Scientist: The target is mannose-6-phosphate isomerase type II C-terminal domain-containing protein: MNYSETRPWGLFTNLYDQSHTKVKSLEVKPHQKLSLQSHEKRSEHWMVVKGTATIHLDGKKFDLHPGEHVFIPVTSKHRLENATDEMIEVIEVQTGSYFGEDDIIRYEDDYNRR

The starting nanobody, numbered sequentially along its chain, is: EVQLVESGGGLVQAGGSLRLSCAASGFTLDRRINYWYRQAPGKEREWVAAITSDGSTYYADSVKGRFTISRDNSKNTVYLQMNSLKPEDTAVYYCNVVEIISGNYAKEYWGQGTQVTVSS

Folding the sequences together gives this model.
């Protein structure tokens, strides 16, 4: 049974949820982005399955096309962005010791605020 | 007032070692998340290493096995031990400290950077 939640940027769906892994789909509307985040207790693997995604990872910015993927290490600051006019979809596989909401560390929109 | 001061950078021959320090004042580093980043001329900043609030360490693949991050809470300082240095390691190295505040938001502090130059 899949659980979905709507967000201002789009929709996520829980696909698989066990003690050792959690898998989600992320659908991101044109010109929307998720918050910049990091985690202390999990890593993530993102595979793009639709559209061209813009990835922010540890201060780098690059695009991924369908079939391409990126590993997000524990502690890495990361963000998923859709800079295109079409929907994108990413499959996110979480691994680690803990997948709770309180391990989501959120950064303000001003990434290098001074 | 929070201040982060990096030191220990310099010029070194390939294969050499350097130890960078990031000393904090105005707050304690205990139970904070500490990062090292680097930026070479004309390139994007890249993550190098991290030490979590509970002391676990993580490294970028390009430096794994050569660099070691550590934290000494008694000296309120985080270190980056860099061994087997390569010309590709030439960059300005930045210390970043993350404080987790109410609602699980990050408050970030950055140092001014210290230059590391590795000659062949």

Colleague: All structures and outcomes here are computed predictions, untested by experiment.

Scientist: The first step makes I33R and N104G in the binder. Is predicted binding up, down, or flat?

Colleague: Far down, with no reliable bound structure, so the start remains the parent sequence. There, I33 rests against target E40, while N104 hydrogen-bonds to the backbones of target D102 and R106. Glycine could keep the main-chain bond to R106, but it lacks a side chain and may loosen the CDR3 loop.

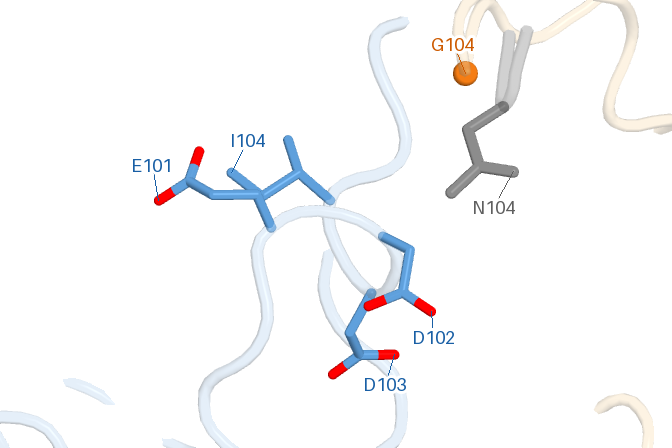
N104G is shown near target E101, D102, D103 and I104, with the old residue gray, the new orange and the target blue. Here and below, any dashes link polar atoms that lie close in one sampled model; the text counts only contacts that most of the models share.

Scientist: Do S53D and Y105I weaken binding?

Colleague: Yes, severely, in the prediction. S53 in CDR2 hydrogen-bonds to target E40, and Y105 in CDR3 lies against target R106. The variant cannot be placed with confidence. Aspartate may repel the glutamate, though either mutation could be responsible.

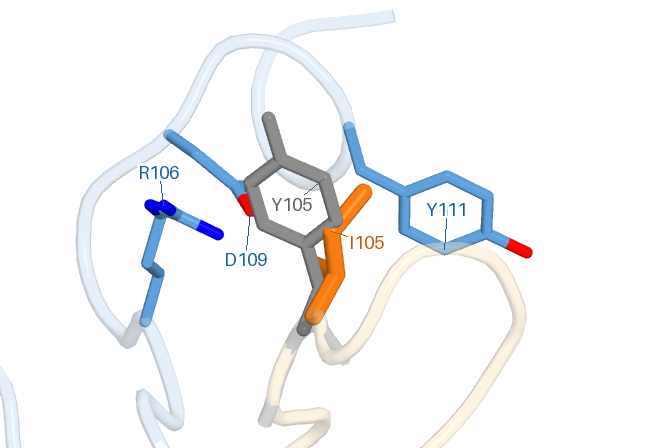
Y105I is shown with target R106, D109 and Y111.

Scientist: Suppose I claim that Y35E, S53R and V98W make a better binder. Do you agree?

Colleague: I disagree; it is predicted to bind far worse, with no dependable pose. Y35 in CDR1 hydrogen-bonds to the target T75 backbone and packs against T75 and K77, while V98 meets target Y107. Losing the ring, disturbing the bonds from S53 to target E40, or crowding from tryptophan could each hurt.

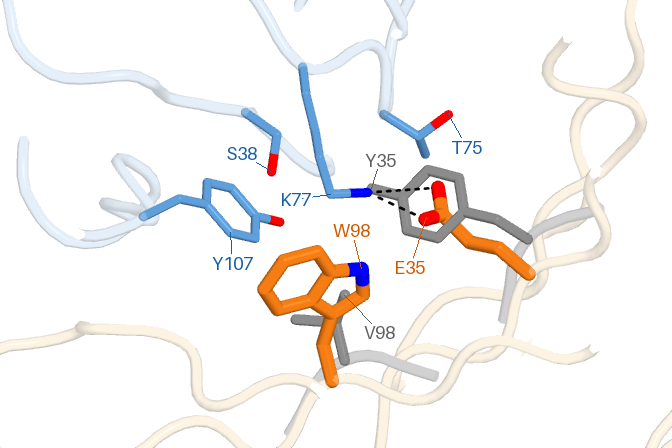
Y35E and V98W are shown with target S38, T75, K77 and Y107.

Scientist: Does combining L29T, I33R and N104G gain or lose affinity?

Colleague: It loses a great deal of predicted affinity. L29 has no lasting target contact, and changing it fails to rescue the pair from the first step. The complex again remains uncertain.

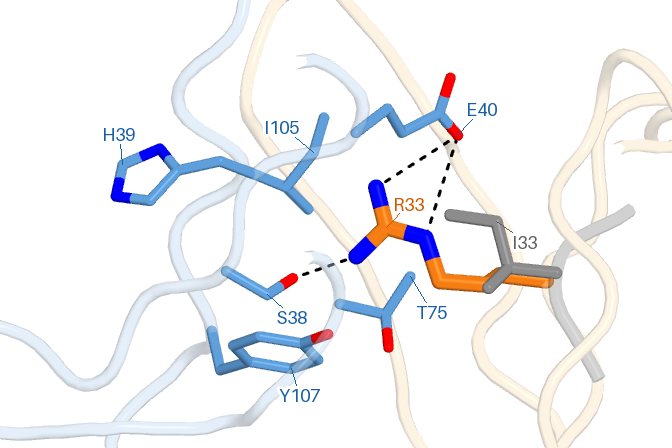
I33R is shown with target S38, H39, E40 and T75.

Scientist: Would T28I, S53T and A106G be a step backward?

Colleague: No, a predicted step forward, and this becomes the parent sequence. T53 keeps the hydrogen bonds to target E40 and adds packing against it, plausibly through its extra methyl group. G106 retains the backbone bond to target R106 but gives up alanine's contact with target Y107. Position 28 makes no steady contact either way. Threonine is an appealing explanation, but its effect is not isolated.

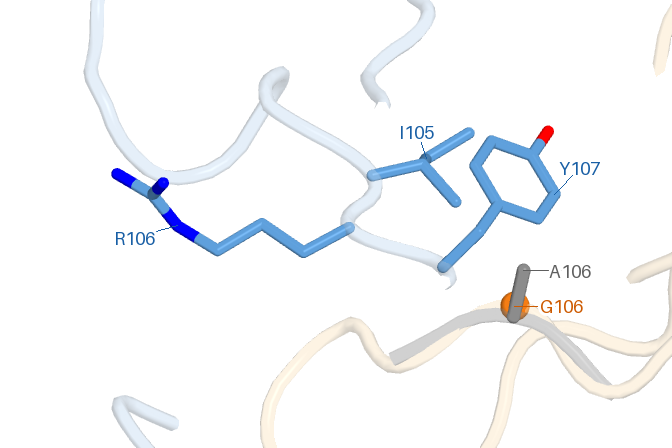
A106G is shown with target I105, R106 and Y107.

Scientist: Tell me whether I33R with G106F improves affinity.

Colleague: No, computed affinity drops sharply, and no convincing complex forms. Arginine might seem a good replacement for isoleucine beside target E40, yet every variant carrying R33 has fared badly. Phenylalanine may also crowd the backbone pairing between binder position 106 and target R106.

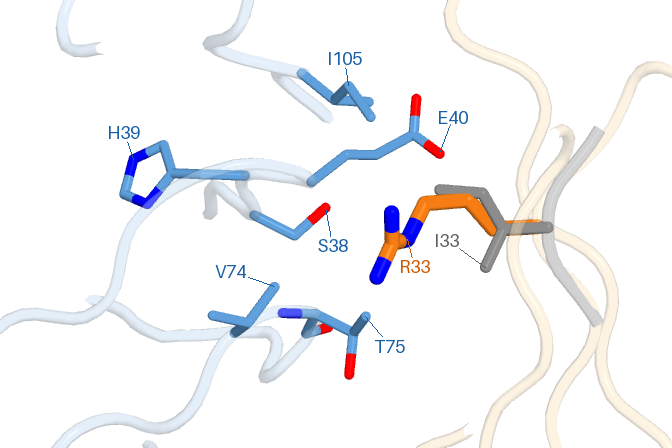
I33R is overlaid on the parent's pose near target S38, H39, E40 and T75.

Scientist: With I33A, Y58H and Y105W, does binding go up, down, or stay flat?

Colleague: Predicted binding goes far down. A33 only grazes target E40. H58 keeps the tyrosine's contacts with target V74 and T75, and W105 spreads across target R106, Y107 and E108, where this parent's Y105 touches Y107. The broader contact does not save the variant; lost packing at 33 may matter more.

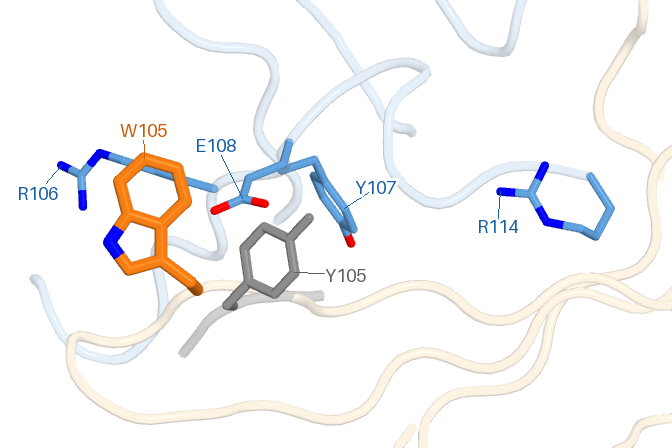
Y105W is shown with target R106, Y107, E108 and R114.

Scientist: Do T52G, N96L and Y105W weaken binding?

Colleague: Yes, the modelled loss is large, and the binder's placement is unclear. In the parent, T52 touches target E40, Y105 touches target Y107, and N96 hydrogen-bonds to target K77. Glycine removes a packing side chain, and leucine's side chain cannot accept a hydrogen bond from lysine, so both are suspects alongside tryptophan.

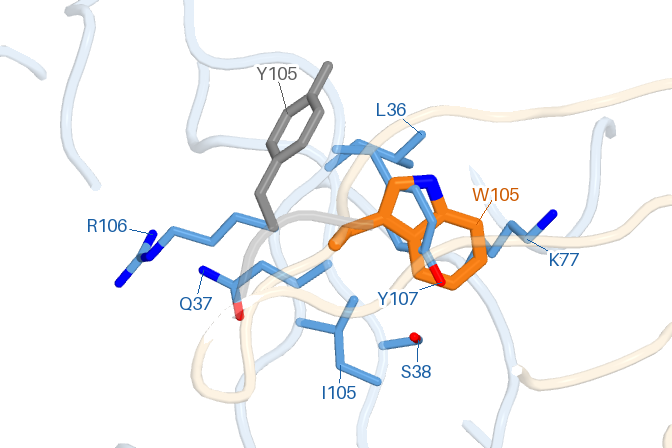
Y105W is overlaid on the parent's pose, with target K77, I105, R106 and Y107.

Scientist: My claim is that T53Q, V98Y and E108S beat the parent sequence. Agree or disagree?

Colleague: Disagree; expected binding is much worse, without a trustworthy pose. Binder E108 forms a salt bridge with target K77 and, like V98, lies against target Y107. Serine removes that charge, tyrosine may overfill valine's space, and glutamine may be too long to reproduce threonine's fit against target E40.

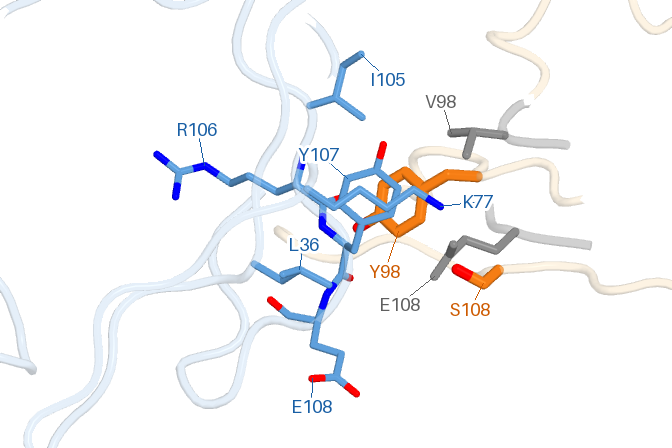
V98Y and E108S are overlaid on the parent's pose near target K77, I105 and Y107.

Scientist: Does the I33L and S102P variant gain or lose affinity?

Colleague: It gains predicted affinity and becomes the parent sequence. Leucine rests against target E40 as isoleucine does, and binder position 102 has no persistent contact before or after. The contacts don't explain the gain, though leucine might fit better or proline might stiffen CDR3.

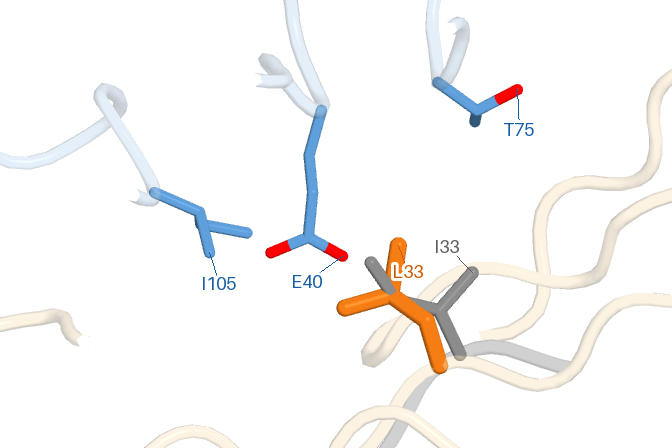
I33L is shown with target E40, T75 and I105.

Scientist: Would R31N, L33E and Y105N set the binder back?

Colleague: Yes, predicted binding worsens greatly, leaving no credible pose. R31 has no steady target contact, but L33E puts a negative charge where leucine meets target E40, which suggests repulsion. Y105N also removes the ring that lies against target R106 in this parent.

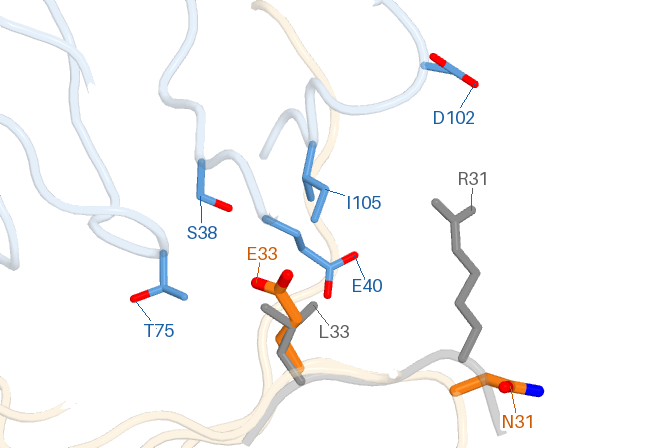
L33E and R31N are overlaid on the parent's pose near target S38, E40, T75 and D102.

Scientist: Do N96S and V98I improve affinity?

Colleague: No, modelled affinity falls steeply. S96 loses the hydrogen bond to target K77, while I98 now touches that lysine as well as target Y107. Elsewhere in the binder, Y35 loses its packing against K77, Y37 its hydrogen bond to K77, and E108 its contact with Y107. These modest mutations seem to upset the whole arrangement around the lysine.

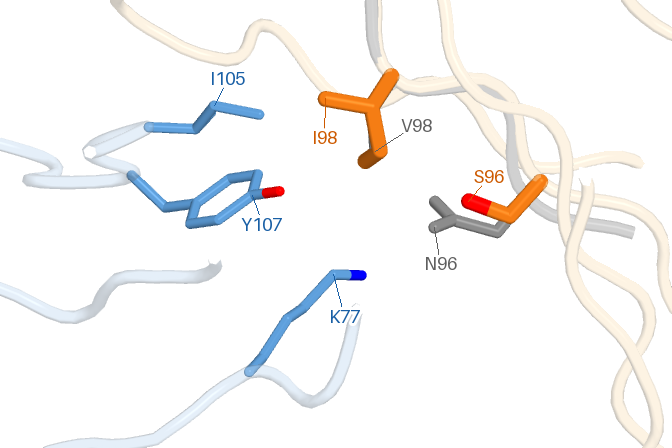
V98I and N96S are shown with target K77, I105 and Y107.

Scientist: Up, down, or flat for L33A with Y58H?

Colleague: Far down in predicted binding, with no secure placement. Alanine shortens the side chain touching target E40, and histidine offers a smaller, more polar ring to target V74 and T75. This pair fares badly without Y105W too, though their separate effects remain unknown.

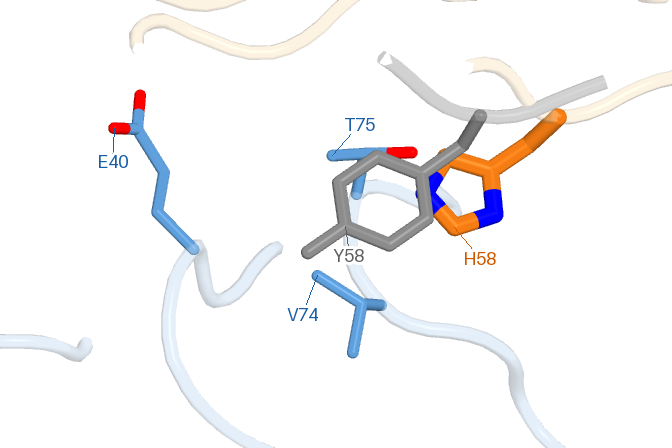
Y58H is shown with target E40, V74 and T75.

Scientist: Is binding weakened by Y58S and E108Y?

Colleague: Yes, it is predicted to be much weaker. S58 trades ring packing for hydrogen bonds to target T75 and the V74 backbone. Y108 touches target Y107 and Y111, but the salt bridge to target K77 disappears, as does binder Y37's bond to that lysine. The new contacts apparently cannot replace the old ones.

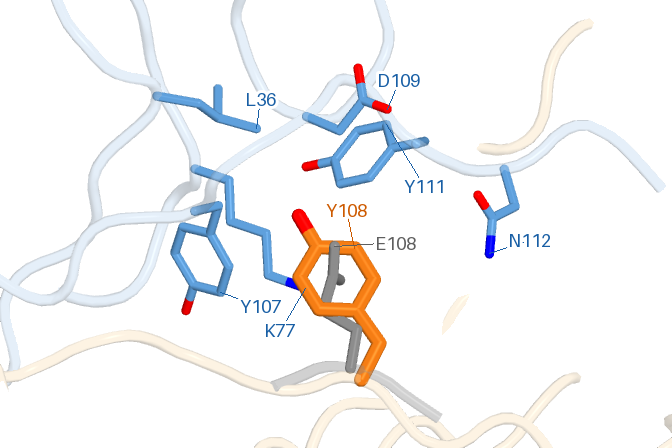
E108Y is shown with target K77, Y107 and Y111.

Scientist: Say I claim that Y35D, T53S and I100S give a better binder. Do you agree?

Colleague: I disagree; computed binding is far worse, and the pose is unresolved. Each mutation trims a packing side chain: Y35 against target T75 and K77, T53 against target E40, and I100 against target I105. Any attraction between aspartate and the lysine seems insufficient to compensate.

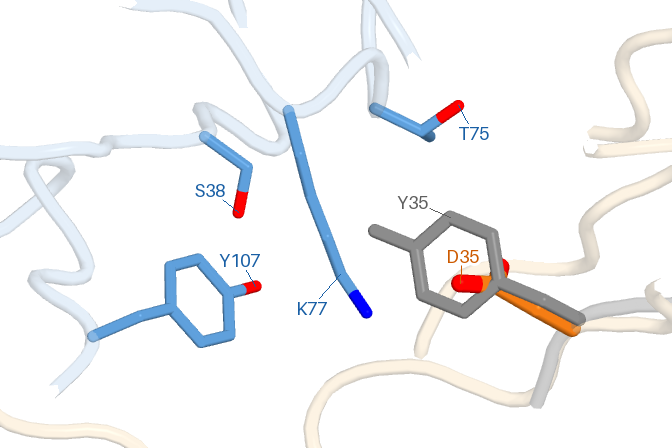
Y35D is shown with target S38, T75, K77 and Y107.

Scientist: Is affinity gained or lost with L33Y, Y58F and N104D?

Colleague: Much predicted affinity is lost, and no reliable complex emerges. Tyrosine may be too bulky beside target E40, while F58 keeps a ring for target V74 and T75 but lacks the hydroxyl. N104 bonds to the backbones of target D102, I104 and R106, and aspartate would replace its side-chain hydrogen-bond donor with a negative charge beside an acidic stretch.

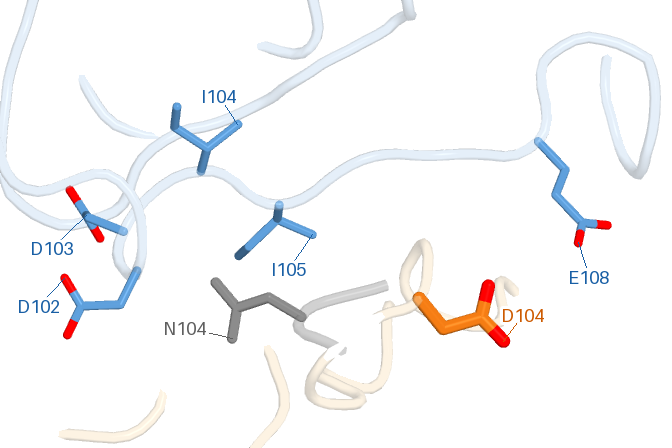
N104D is overlaid on the parent's pose near target D102, D103 and I104.

Scientist: Which design is best overall?

Colleague: The one carrying T28I, I33L, S53T, S102P and A106G. It is predicted to bind far better than the start, with moderate confidence in its interface. Its sequence is: EVQLVESGGGLVQAGGSLRLSCAASGFILDRRLNYWYRQAPGKEREWVAAITTDGSTYYADSVKGRFTISRDNSKNTVYLQMNSLKPEDTAVYYCNVVEIIPGNYGKEYWGQGTQVTVSS

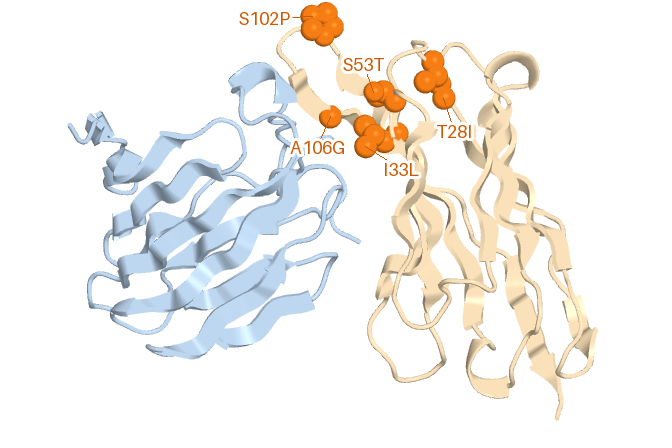
The whole final complex shows the target in pale blue and the binder in pale orange, with side chains that differ from the start as orange spheres.

Scientist: What does this target want from a binder?

Colleague: The predictions favor surrounding target K77 with an aromatic ring at binder Y35, hydrogen-bond partners at Y37 and N96, and a negative charge at E108. Beside target E40, they favor a medium aliphatic side chain at 33 and a small hydroxyl-bearing one at 53, leucine and threonine in the best design. Binder Y58 supplies a ring for target V74 and T75. In CDR3, V98, I100 and Y105 provide packing for target Y107, I105 and R106 respectively, while neutral N104 and compact G106 bond to the target backbone.

They disfavor charge or large size changes at 33, acidic or long side chains at 53, extra bulk at 98 or 106, and removing the interface tyrosines or the lysine's partners. Because the mutations come in groups, each of these single-position preferences remains an inference.